An arginine projecting from a helix marked the centre of this site on the hydrogenase maturation protease from Actinotalea. Around it lay small helix residues, a charged loop and a neighbouring strand. All structures and binding effects described here were computed, not measured in a laboratory.

Target: MRRLVIGLGCGSCGDDGVGPVVAGAVRELRLPDVHVVAVEDPAELVPLWGGAELVVVVDAIAAGGPPGSLTVVDLTARLEGAAVAGVDDGWMRGGVGRYAFGLAAAVQLGRALHRLPERLVLVGVEGSVFAAGAPLSPVVADAVRPASRAVAELVALEPASAGSALGSAYADRW

Starting antibody Fv: VH: DVKLQESGGGLVQPGGSLKLSCAASGFTFSESQMSWVRQTPEKRLEWVAYISADSGYTYYPDTVKGRFTISRDNAKNTLYLQMNSLKEDTAMYYCAREYLFYYIPHGMDVWGAGTTVTVSS VL: DIQMTQSPSSLSASLGGKVTITCKASQDIYKYLAWYQHKPGKGPRLLIHYASKLFPGIPSRFSGSGSGRDYSFSISNLEPEDIATYYCLQDDGPMTFGGGTKLEIK

Structure prediction before any mutation:
């Protein structure tokens, strides 16, 4: 089955590079049947995710939390146009800087084109420094390993057998 | 110039051991993911080992798992392949640098010229 | 393991001509496919990555295409230095190569 991890963001734009960096860390795990890509332009999400069973997007967010904090949100209801409790489109940031097209807009476009995944989960990392040319801030860099572990657990879950037991069995296989 | 140079190949008896080395120059070795790939006498290419830049992750196909160990010394810019319990392992062995395109590997862009391992009675 | 079926196993073609080689994957590999040229005594040379992207410094007479499980590689305007064996590589999971295509110029 098609499970996809997408690191979204601008690698040369400070903390907006956290998505691609986490995707690279997930790729090093060599997870079976998990496909990992990194993109800067959110417009690439639609051709990538159509027909996928599960998509995990890793992206910098501005949700008002402490820098480096992780937020894991199941956005599947947004694929059908429903609101997700506690989530608004303003903090699902993608393409910071010269790309104004974000994750929320990619979902809207995918709905219009009938090109959506079955499930969509966001792993958001709270950013603080987005200056062009800047590296990840230290606190966001420290979040890379925890974020990659969270992604690995999400993509190891099967719908009928999801839970802590599956997560433990998955770890034993790696 | 970016360069990889393998060494340590030779003739070995079945069940024997051999350690290959690969010297790297012209790039930041400590930031690069590395692999060993072999070409069999039948001219098939087979990946045999992978190591992350910090040695935190290694991966092997089942054909060599438990017999081969990839390692690296980033201070010496050197990649290694320890091969034990040799059997159907006669091949030209190449070290290769993985090509990262926007954080994700897209194959291997730098290869050495290879070193030959022959397993023969 | 993802199996790569490369066709044909050998080709013979004329200078100035065009050849096409295919690789079929046992499952979707999401364009994580590379094409290599290999000559005796040297390491493989990366030509194409991500199915269709030309590696820097490679002449534009080399090209690649495909998606899903089905990928193609072509050489236009064949030159004598193109005599080699060509391989596809998938890198979506544990890496596997196609069986190779030996190209001869007649």
């Amino acid at each position: 089955m098609r499970r996809l991890v997408i690191g979204l963001g601008c690698g040369s734009c400070g903390d907006d590079g956290v998505g691609p960096v986490v995707a690279g860390a997930v790729r090093e795990l060599r997870l079976p049947d998990v496909h990992v890509v990194a993109v800067e332009d959110p417009a690439e999400l639609v051709p990538l995710w159509g027909g996928a069973e599960l998509v995990v997007v890793v992206d910098a967010i501005a949700a008002g939390g402490p820098p480096g904090s992780l937020t894991v949100v199941d956005l599947t209801a947004r694929l059908e146009g429903a609101a997700v409790a506690g989530v608004d489109d303003g903090w699902m940031r993608g393409g910071v800087g010269r790309y104004a097209f974000g994750l929320a807009a990619a979902v809207q476009l995918g709905r219009a084109l009938h090109r959506l995944p079955e499930r969509l989960v966001l792993v958001g990392v709270e950013g603080s420094v987005f200056a062009a040319g800047a590296p990840l801030s230290p606190v966001v860099a420290d979040a890379v390993r925890p974020a990659s572990r969270a992604v690995a657990e999400l993509v190891a879950l099967e719908p009928a057998s999801a839970g802590s037991a599956l997560g433990s069995a998955y770890a034993d296989r790696w | 110039d970016v360069k990889l140079q393998e060494s340590g190949g030779g003739l070995v008896q079945p069940g024997g051991s051999l350690k290959l080395s690969c010297a790297a120059s012209g790039f930041t070795f400590s930031e690069s993911q590395m692999s060993w790939v072999r070409q069999t006498p039948e001219k098939r290419l087979e990946w045999v080992a992978y190591i992350s830049a910090d040695s935190g992750y290694t991966y092997y196909p089942d054909t060599v798992k438990g017999r081969f160990t990839i390692s690296r010394d980033n201070a010496k810019n050197t990649l290694y392949l320890q091969m034990n319990s040799l059997k159907e392992d006669t091949a030209m062995y190449y070290c290769a640098r993985e090509y990262l395109f926007y954080y994700i590997p897209h194959g291997m862009d730098v290869w050495g010229a290879g070193t030959t391992v022959t397993v023969s009675s | 393991d993802i199996q790569m079926t490369q066709s044909p196993s050998s080709l013979s073609a004329s200078l100035g001509g065009k050849v096409t080689i295919t690789c079929k994957a046992s499952q979707d590999i999401y364009k994580y496919l590379a094409w290599y040229q290999h000559k005796p005594g040297k390491g493989p040379r990366l030509l194409i990555h991500y199915a269709s992207k030309l590696f820097p410094g490679i002449p534009s007479r080399f090209s690649g295409s495909g998606s899903g499980r089905d990928y193609s590689f072509s050489i236009s305007n064949l030159e004598p230095e193109d005599i080699a064996t060509y391989y596809c590589l998938q890198d979506d999971g544990p890496m596997t190569f196609g069986g190779g295509t030996k190209l001869e110029i007649k």

Binder residues are marked HC (heavy chain) or LC (light chain) and numbered sequentially along each chain. Unmarked residues, such as that arginine, R27, belong to the target. Each mutant was made from the working design, the best one so far.

## Mutant 1

HC Q33D + LC G93D changed a CDR-H1 glutamine that hydrogen-bonded to E28 and a CDR-L3 glycine that grazed R27 and R30. In terms of binding, the pair presumably made the antibody far inferior to the starting design. No reliable complex emerged. An acid facing E28 may have been repelled, though neither mutation was tested alone.

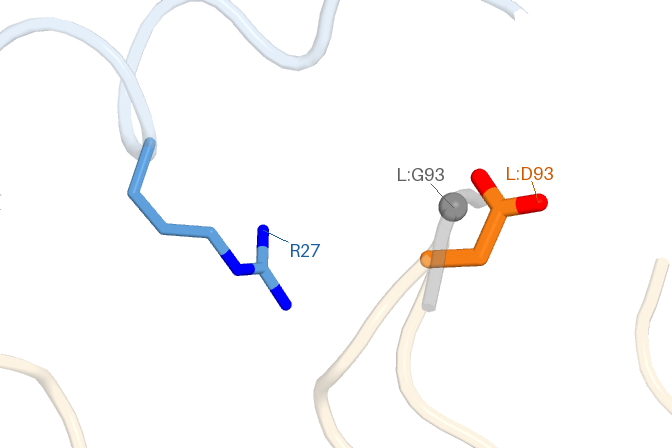
LC G93D near R27, with the old side chain gray, the new one orange and target residues blue. Here and below, any dashes link polar atoms that lie close in one sampled model; a bond that most other predictions lack is treated as absent in the text.

## Mutant 2

HC Y103I + LC Q27R replaced a CDR-H3 tyrosine resting on G11, P20 and V21 and a CDR-L1 glutamine that brushed D33. Computed against the working design, the outcome was strongly negative. The mutant found no convincing placement, perhaps because isoleucine could not cover the same surface as the ring.

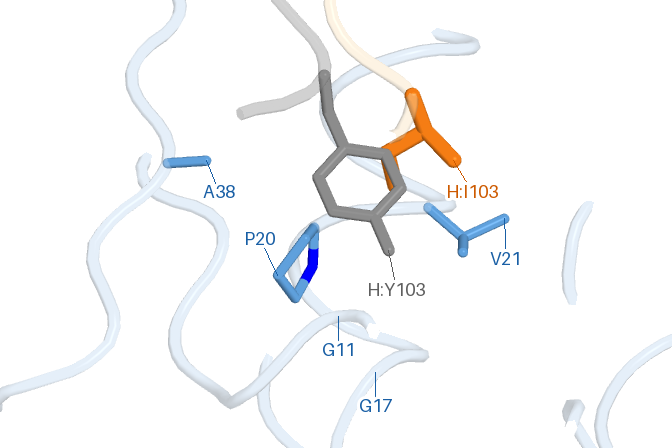
HC Y103I among G11, P20 and V21.

## Mutant 3

HC G56P + HC P105N altered a CDR-H2 glycine with no lasting contact and a CDR-H3 proline lying against R27. The pair left the antibody a stronger predicted binder and became the working design.

HC N105 hydrogen-bonded to R27 through its backbone, while HC P56 made no steady contact. HC Y50, HC S52 and HC A53 engaged E28, as HC Q33 lost its bond there and HC Y102 lost some contacts. Removing the proline may have let CDR-H3 settle, but the credit could not be divided.

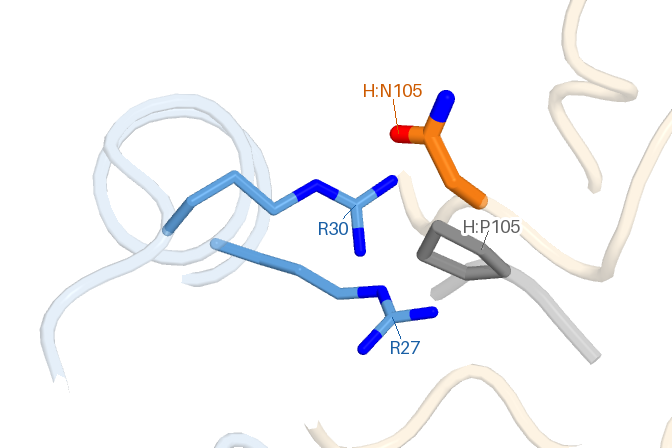
HC P105N beside R27 and R30.

## Mutant 4

HC Y59W + HC I104L + HC N105A + LC D92L touched several anchors. HC Y59 had bonded to R173 and the L29 backbone, HC I104 had rested on A23 and A38, HC N105 had bonded to R27, and LC D92 to H35. The set presumably made binding far inferior. No dependable complex formed, possibly because several polar side chains were lost together.

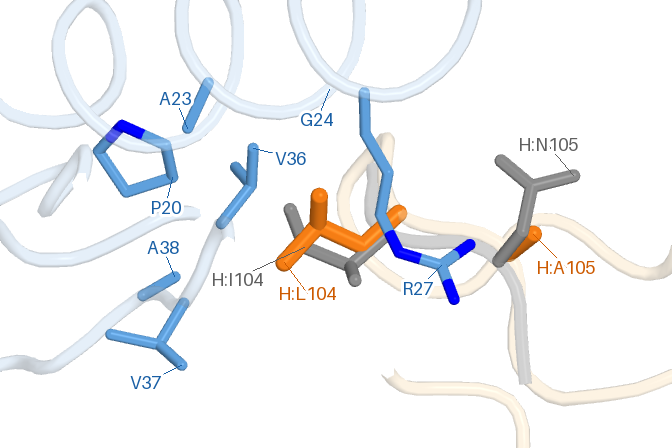
HC I104L + HC N105A near A23, R27 and A38.

## Mutant 5

HC H106E + LC G93Q changed a CDR-H3 histidine without steady contact and the glycine that now just reached R30. The computed outcome was positive for binding, and both mutations were kept.

LC Q93 hydrogen-bonded to the backbone of D33 and V34 and lay against H35, whereas HC E106 made no lasting contact. Glutamine seemed the likelier contributor, since its long, neutral amide can pair with exposed backbone.

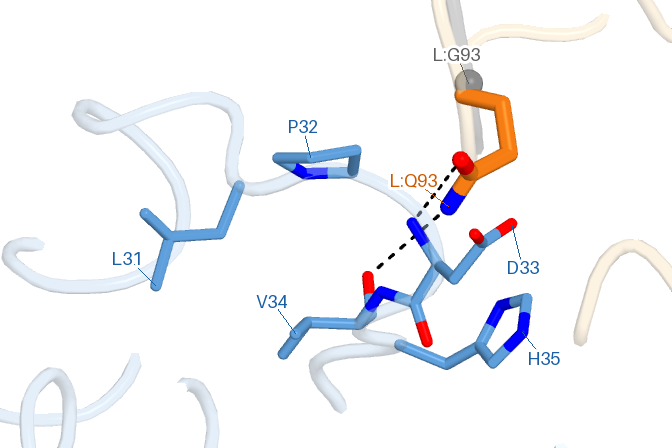
LC G93Q alongside D33, V34 and H35.

## Mutant 6

HC D54Q + HC S55D + LC Y30E + LC D91E spanned both chains. In CDR-H2, HC D54 had grazed R145 and HC S55 had no steady partner. LC Y30 had bonded to R2 and covered L4, H35 and V37, while LC D91 formed a salt bridge with R27. The set left a much weaker predicted binder.

HC D55 gained a salt bridge to R145 and LC E30 one to R2, and LC E91 still held R27. However, packing on L4 and V37 vanished, as did the bond from LC Q93 to D33. Exposed charge pairs probably compensated poorly for the lost aromatic cover.

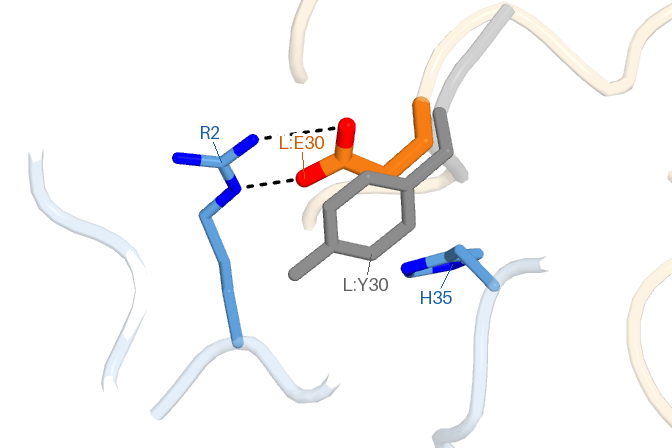
LC Y30E near R2 and H35, with the old binder laid onto the new pose.

## Mutant 7

HC E31S + HC P56G + HC I104F + LC M95F changed the isoleucine on A23 and A38, plus CDR-H1, CDR-H2 and CDR-L3 residues lacking steady contacts. For binding, this presumably made the antibody superior, and it became the working design.

The pose shifted. HC F104 spread across A23, G24, R27, V36 and A38, LC F95 lay against R30, and HC Y59 reached P32. HC S31 and the restored HC G56 stayed uninvolved. Small target residues plausibly left room for a flat ring, although neither phenylalanine was tested alone.

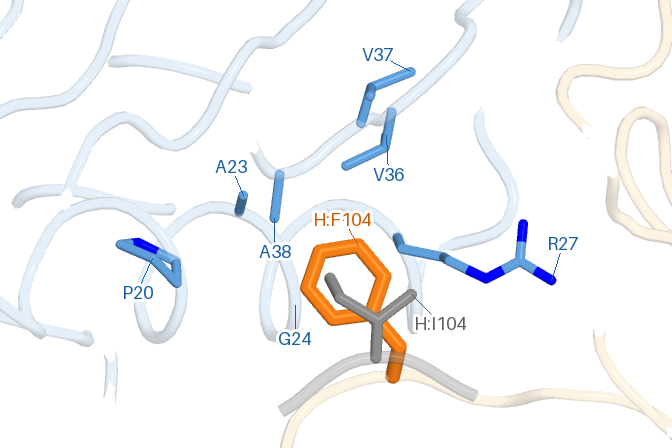
HC I104F amid A23, G24, R27, V36 and A38.

## Mutant 8

HC F104W + LC D92K enlarged that ring between helix and strand and reversed the charge of the H35 partner. The computed result was strongly negative, with no trustworthy pose. Tryptophan may have been too bulky, or lysine unsuited to H35.

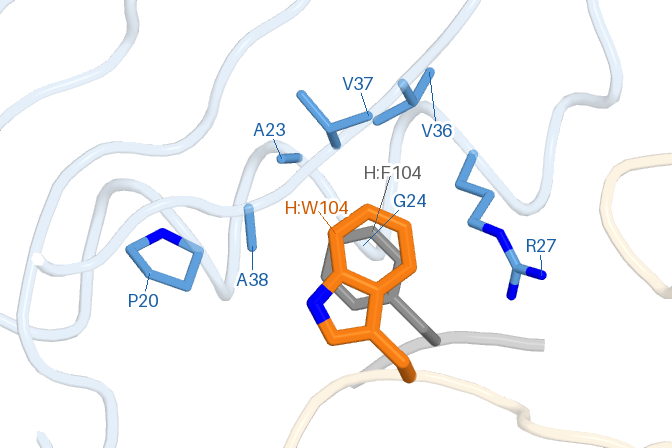
HC F104W near A23, G24 and A38.

## Mutant 9

HC N105Y + LC Y30E + LC Q93R + LC F95W replaced, respectively, partners of R27, the patch around R2 and V37, the D33 and V34 backbone, and R30. The mutant was a far weaker predicted binder and never docked convincingly. As in mutant 6, losing LC Y30 may have contributed, but so could three larger side chains.

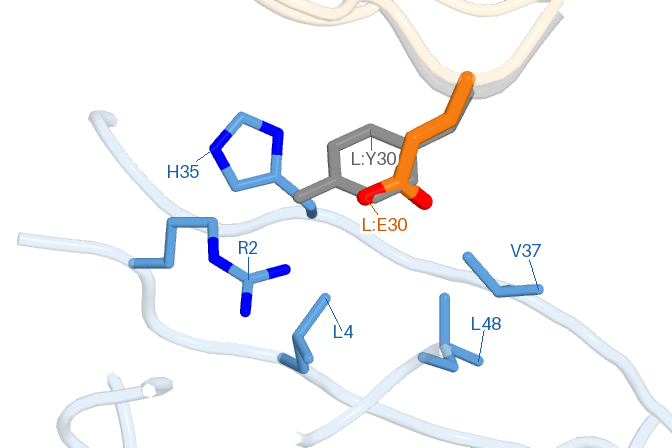
LC Y30E near R2, L4, H35, V37 and L48, with the mutant laid onto the earlier design's pose.

## Mutant 10

HC Y59V + LC D91Q + LC D92L + LC Q93Y changed the tyrosine bonded to the L29 and R30 backbone, and the CDR-L3 stretch holding R27, H35, D33 and V34. Binding was presumably far inferior to that of the working design. No credible complex remained, probably because much of the polar network was removed at once.

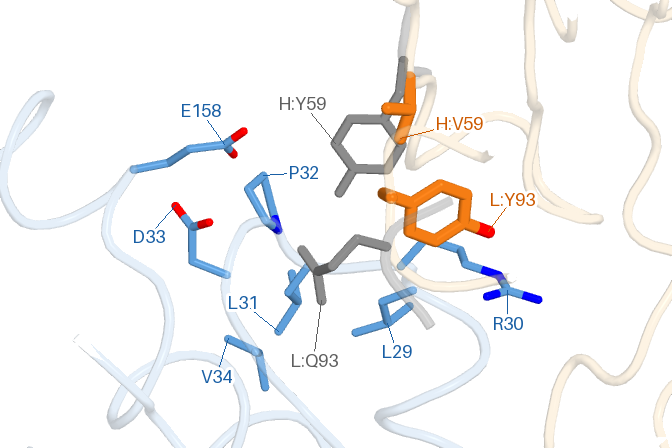
LC Q93Y + HC Y59V along L29 to V34, with the mutant laid onto the earlier design's pose.

## Mutant 11

HC Y103I + LC Y32L replaced tyrosines bonded to target backbone, at G11 and V36 respectively. The first also covered V21, and the second R27. Computed against the working design, the outcome was negative. HC I103 touched only P20 and LC L32 only R27. Aliphatic side chains cannot supply those hydrogen bonds, which likely explained the decline.

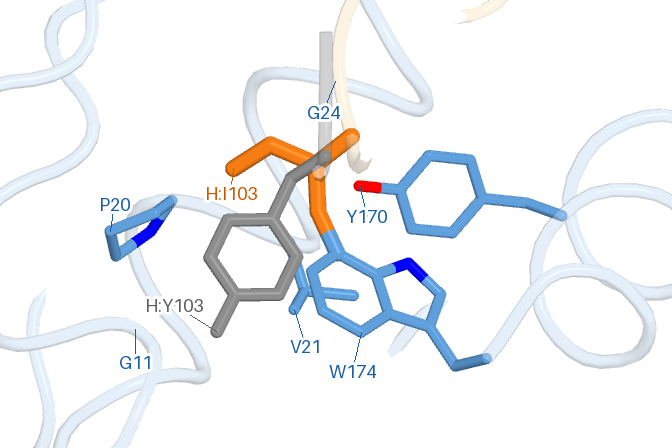
HC Y103I near G11, P20 and V21.

## Mutant 12

HC Y50I + LC Y32D removed a CDR-H2 tyrosine that bonded to the E28 backbone and rested on R30, along with the V36 partner. This left a much weaker predicted binder.

The pose moved, HC I50 lost contact, and LC F95 left R30. New salt bridges, from LC D32 to R27 and LC D91 to R30, apparently could not replace the tyrosines' packing and backbone bonds.

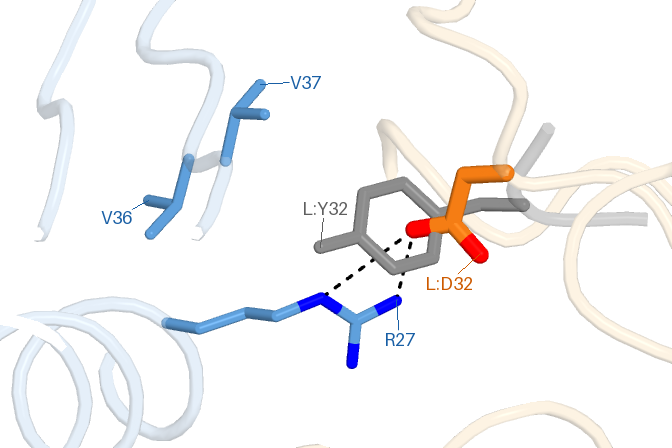
LC Y32D beside R27, V36 and V37.

## Mutant 13

HC F104N + LC D91W exchanged the ring between helix and strand and the acid paired with R27. The pair presumably made binding far inferior.

In a shifted pose, HC N104 bonded to R27 and the A38 backbone but left A23 and G24, and LC W91 had no steady partner. HC Y50 and HC Y59 also lost backbone bonds. Losing either the nonpolar cover or the salt bridge could have been responsible.

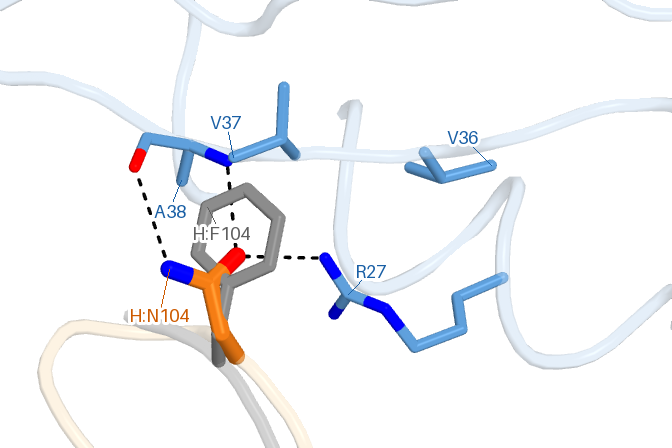
HC F104N near R27 and A38, with the old binder laid onto the new pose.

## Mutant 14

HC Y103Q + LC Y30N + LC Y32R + LC D91Y replaced the tyrosines bonded to G11, R2 and V36, plus the acid on R27. The computed effect was strongly negative, and no reliable pose emerged. Beyond the lost contacts, placing an arginine near R27 while removing its counter-charge was probably unfavorable.

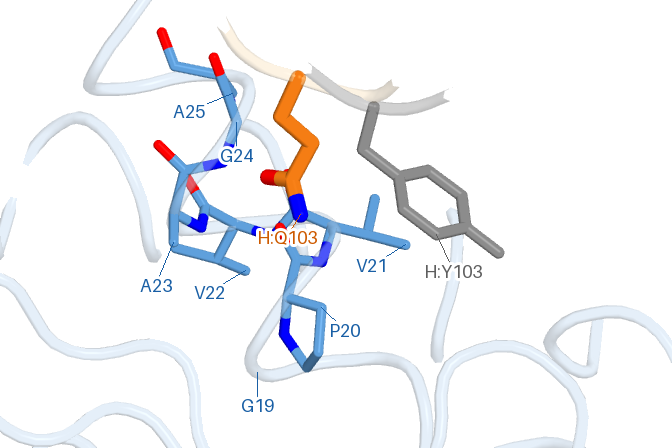
HC Y103Q near P20 and V21, with the mutant laid onto the earlier design's pose.

## Mutant 15

HC Q33N + HC Y57K + HC E106Y + LC Q93N changed residues resting on E28 and L29, an uninvolved glutamate, and the glutamine bonded to D33 and V34. The set left a weaker predicted binder.

HC N33 bonded to E28, but HC K57 only grazed L29 and HC Y106 found no steady partner. LC N93 lost the backbone bonds, presumably because it was too short.

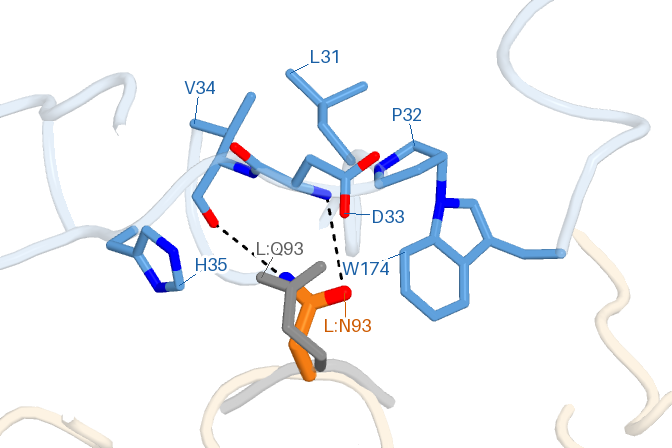
LC Q93N near D33, V34 and H35.

## The final design

Mutant 7 was the best overall, with a confidently modelled interface and far better predicted binding than the start. It carried HC E31S + HC I104F + HC P105N + HC H106E + LC G93Q + LC M95F.

Final sequence: VH: DVKLQESGGGLVQPGGSLKLSCAASGFTFSSSQMSWVRQTPEKRLEWVAYISADSGYTYYPDTVKGRFTISRDNAKNTLYLQMNSLKEDTAMYYCAREYLFYYFNEGMDVWGAGTTVTVSS VL: DIQMTQSPSSLSASLGGKVTITCKASQDIYKYLAWYQHKPGKGPRLLIHYASKLFPGIPSRFSGSGSGRDYSFSISNLEPEDIATYYCLQDDQPFTFGGGTKLEIK

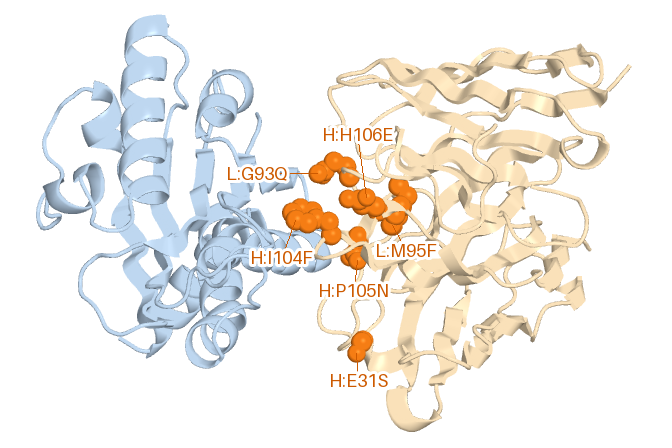
The final complex, with the target pale blue, the binder pale orange and side chains that differ from the start as orange spheres.

Although mutations always came in groups, the predictions favored a consistent arrangement. R27 was best met by an acid at LC 91, the backbone of HC N105 and a phenylalanine at HC 104 covering the adjacent small residues. R30 paired with HC E98 and lay against LC F95. Tyrosines at HC 50, HC 59, HC 103, LC 30 and LC 32 combined packing with hydrogen bonds, mostly to backbone, while HC Y57 covered L29. Glutamine at LC 93 reached the D33 and V34 backbone, and LC D92 held H35.

The predictions disfavored mutants that traded those tyrosines for aliphatic or charged residues, even when salt bridges appeared. They also went against sets that shortened LC Q93, enlarged HC F104 or removed the acids at LC 91 and LC 92.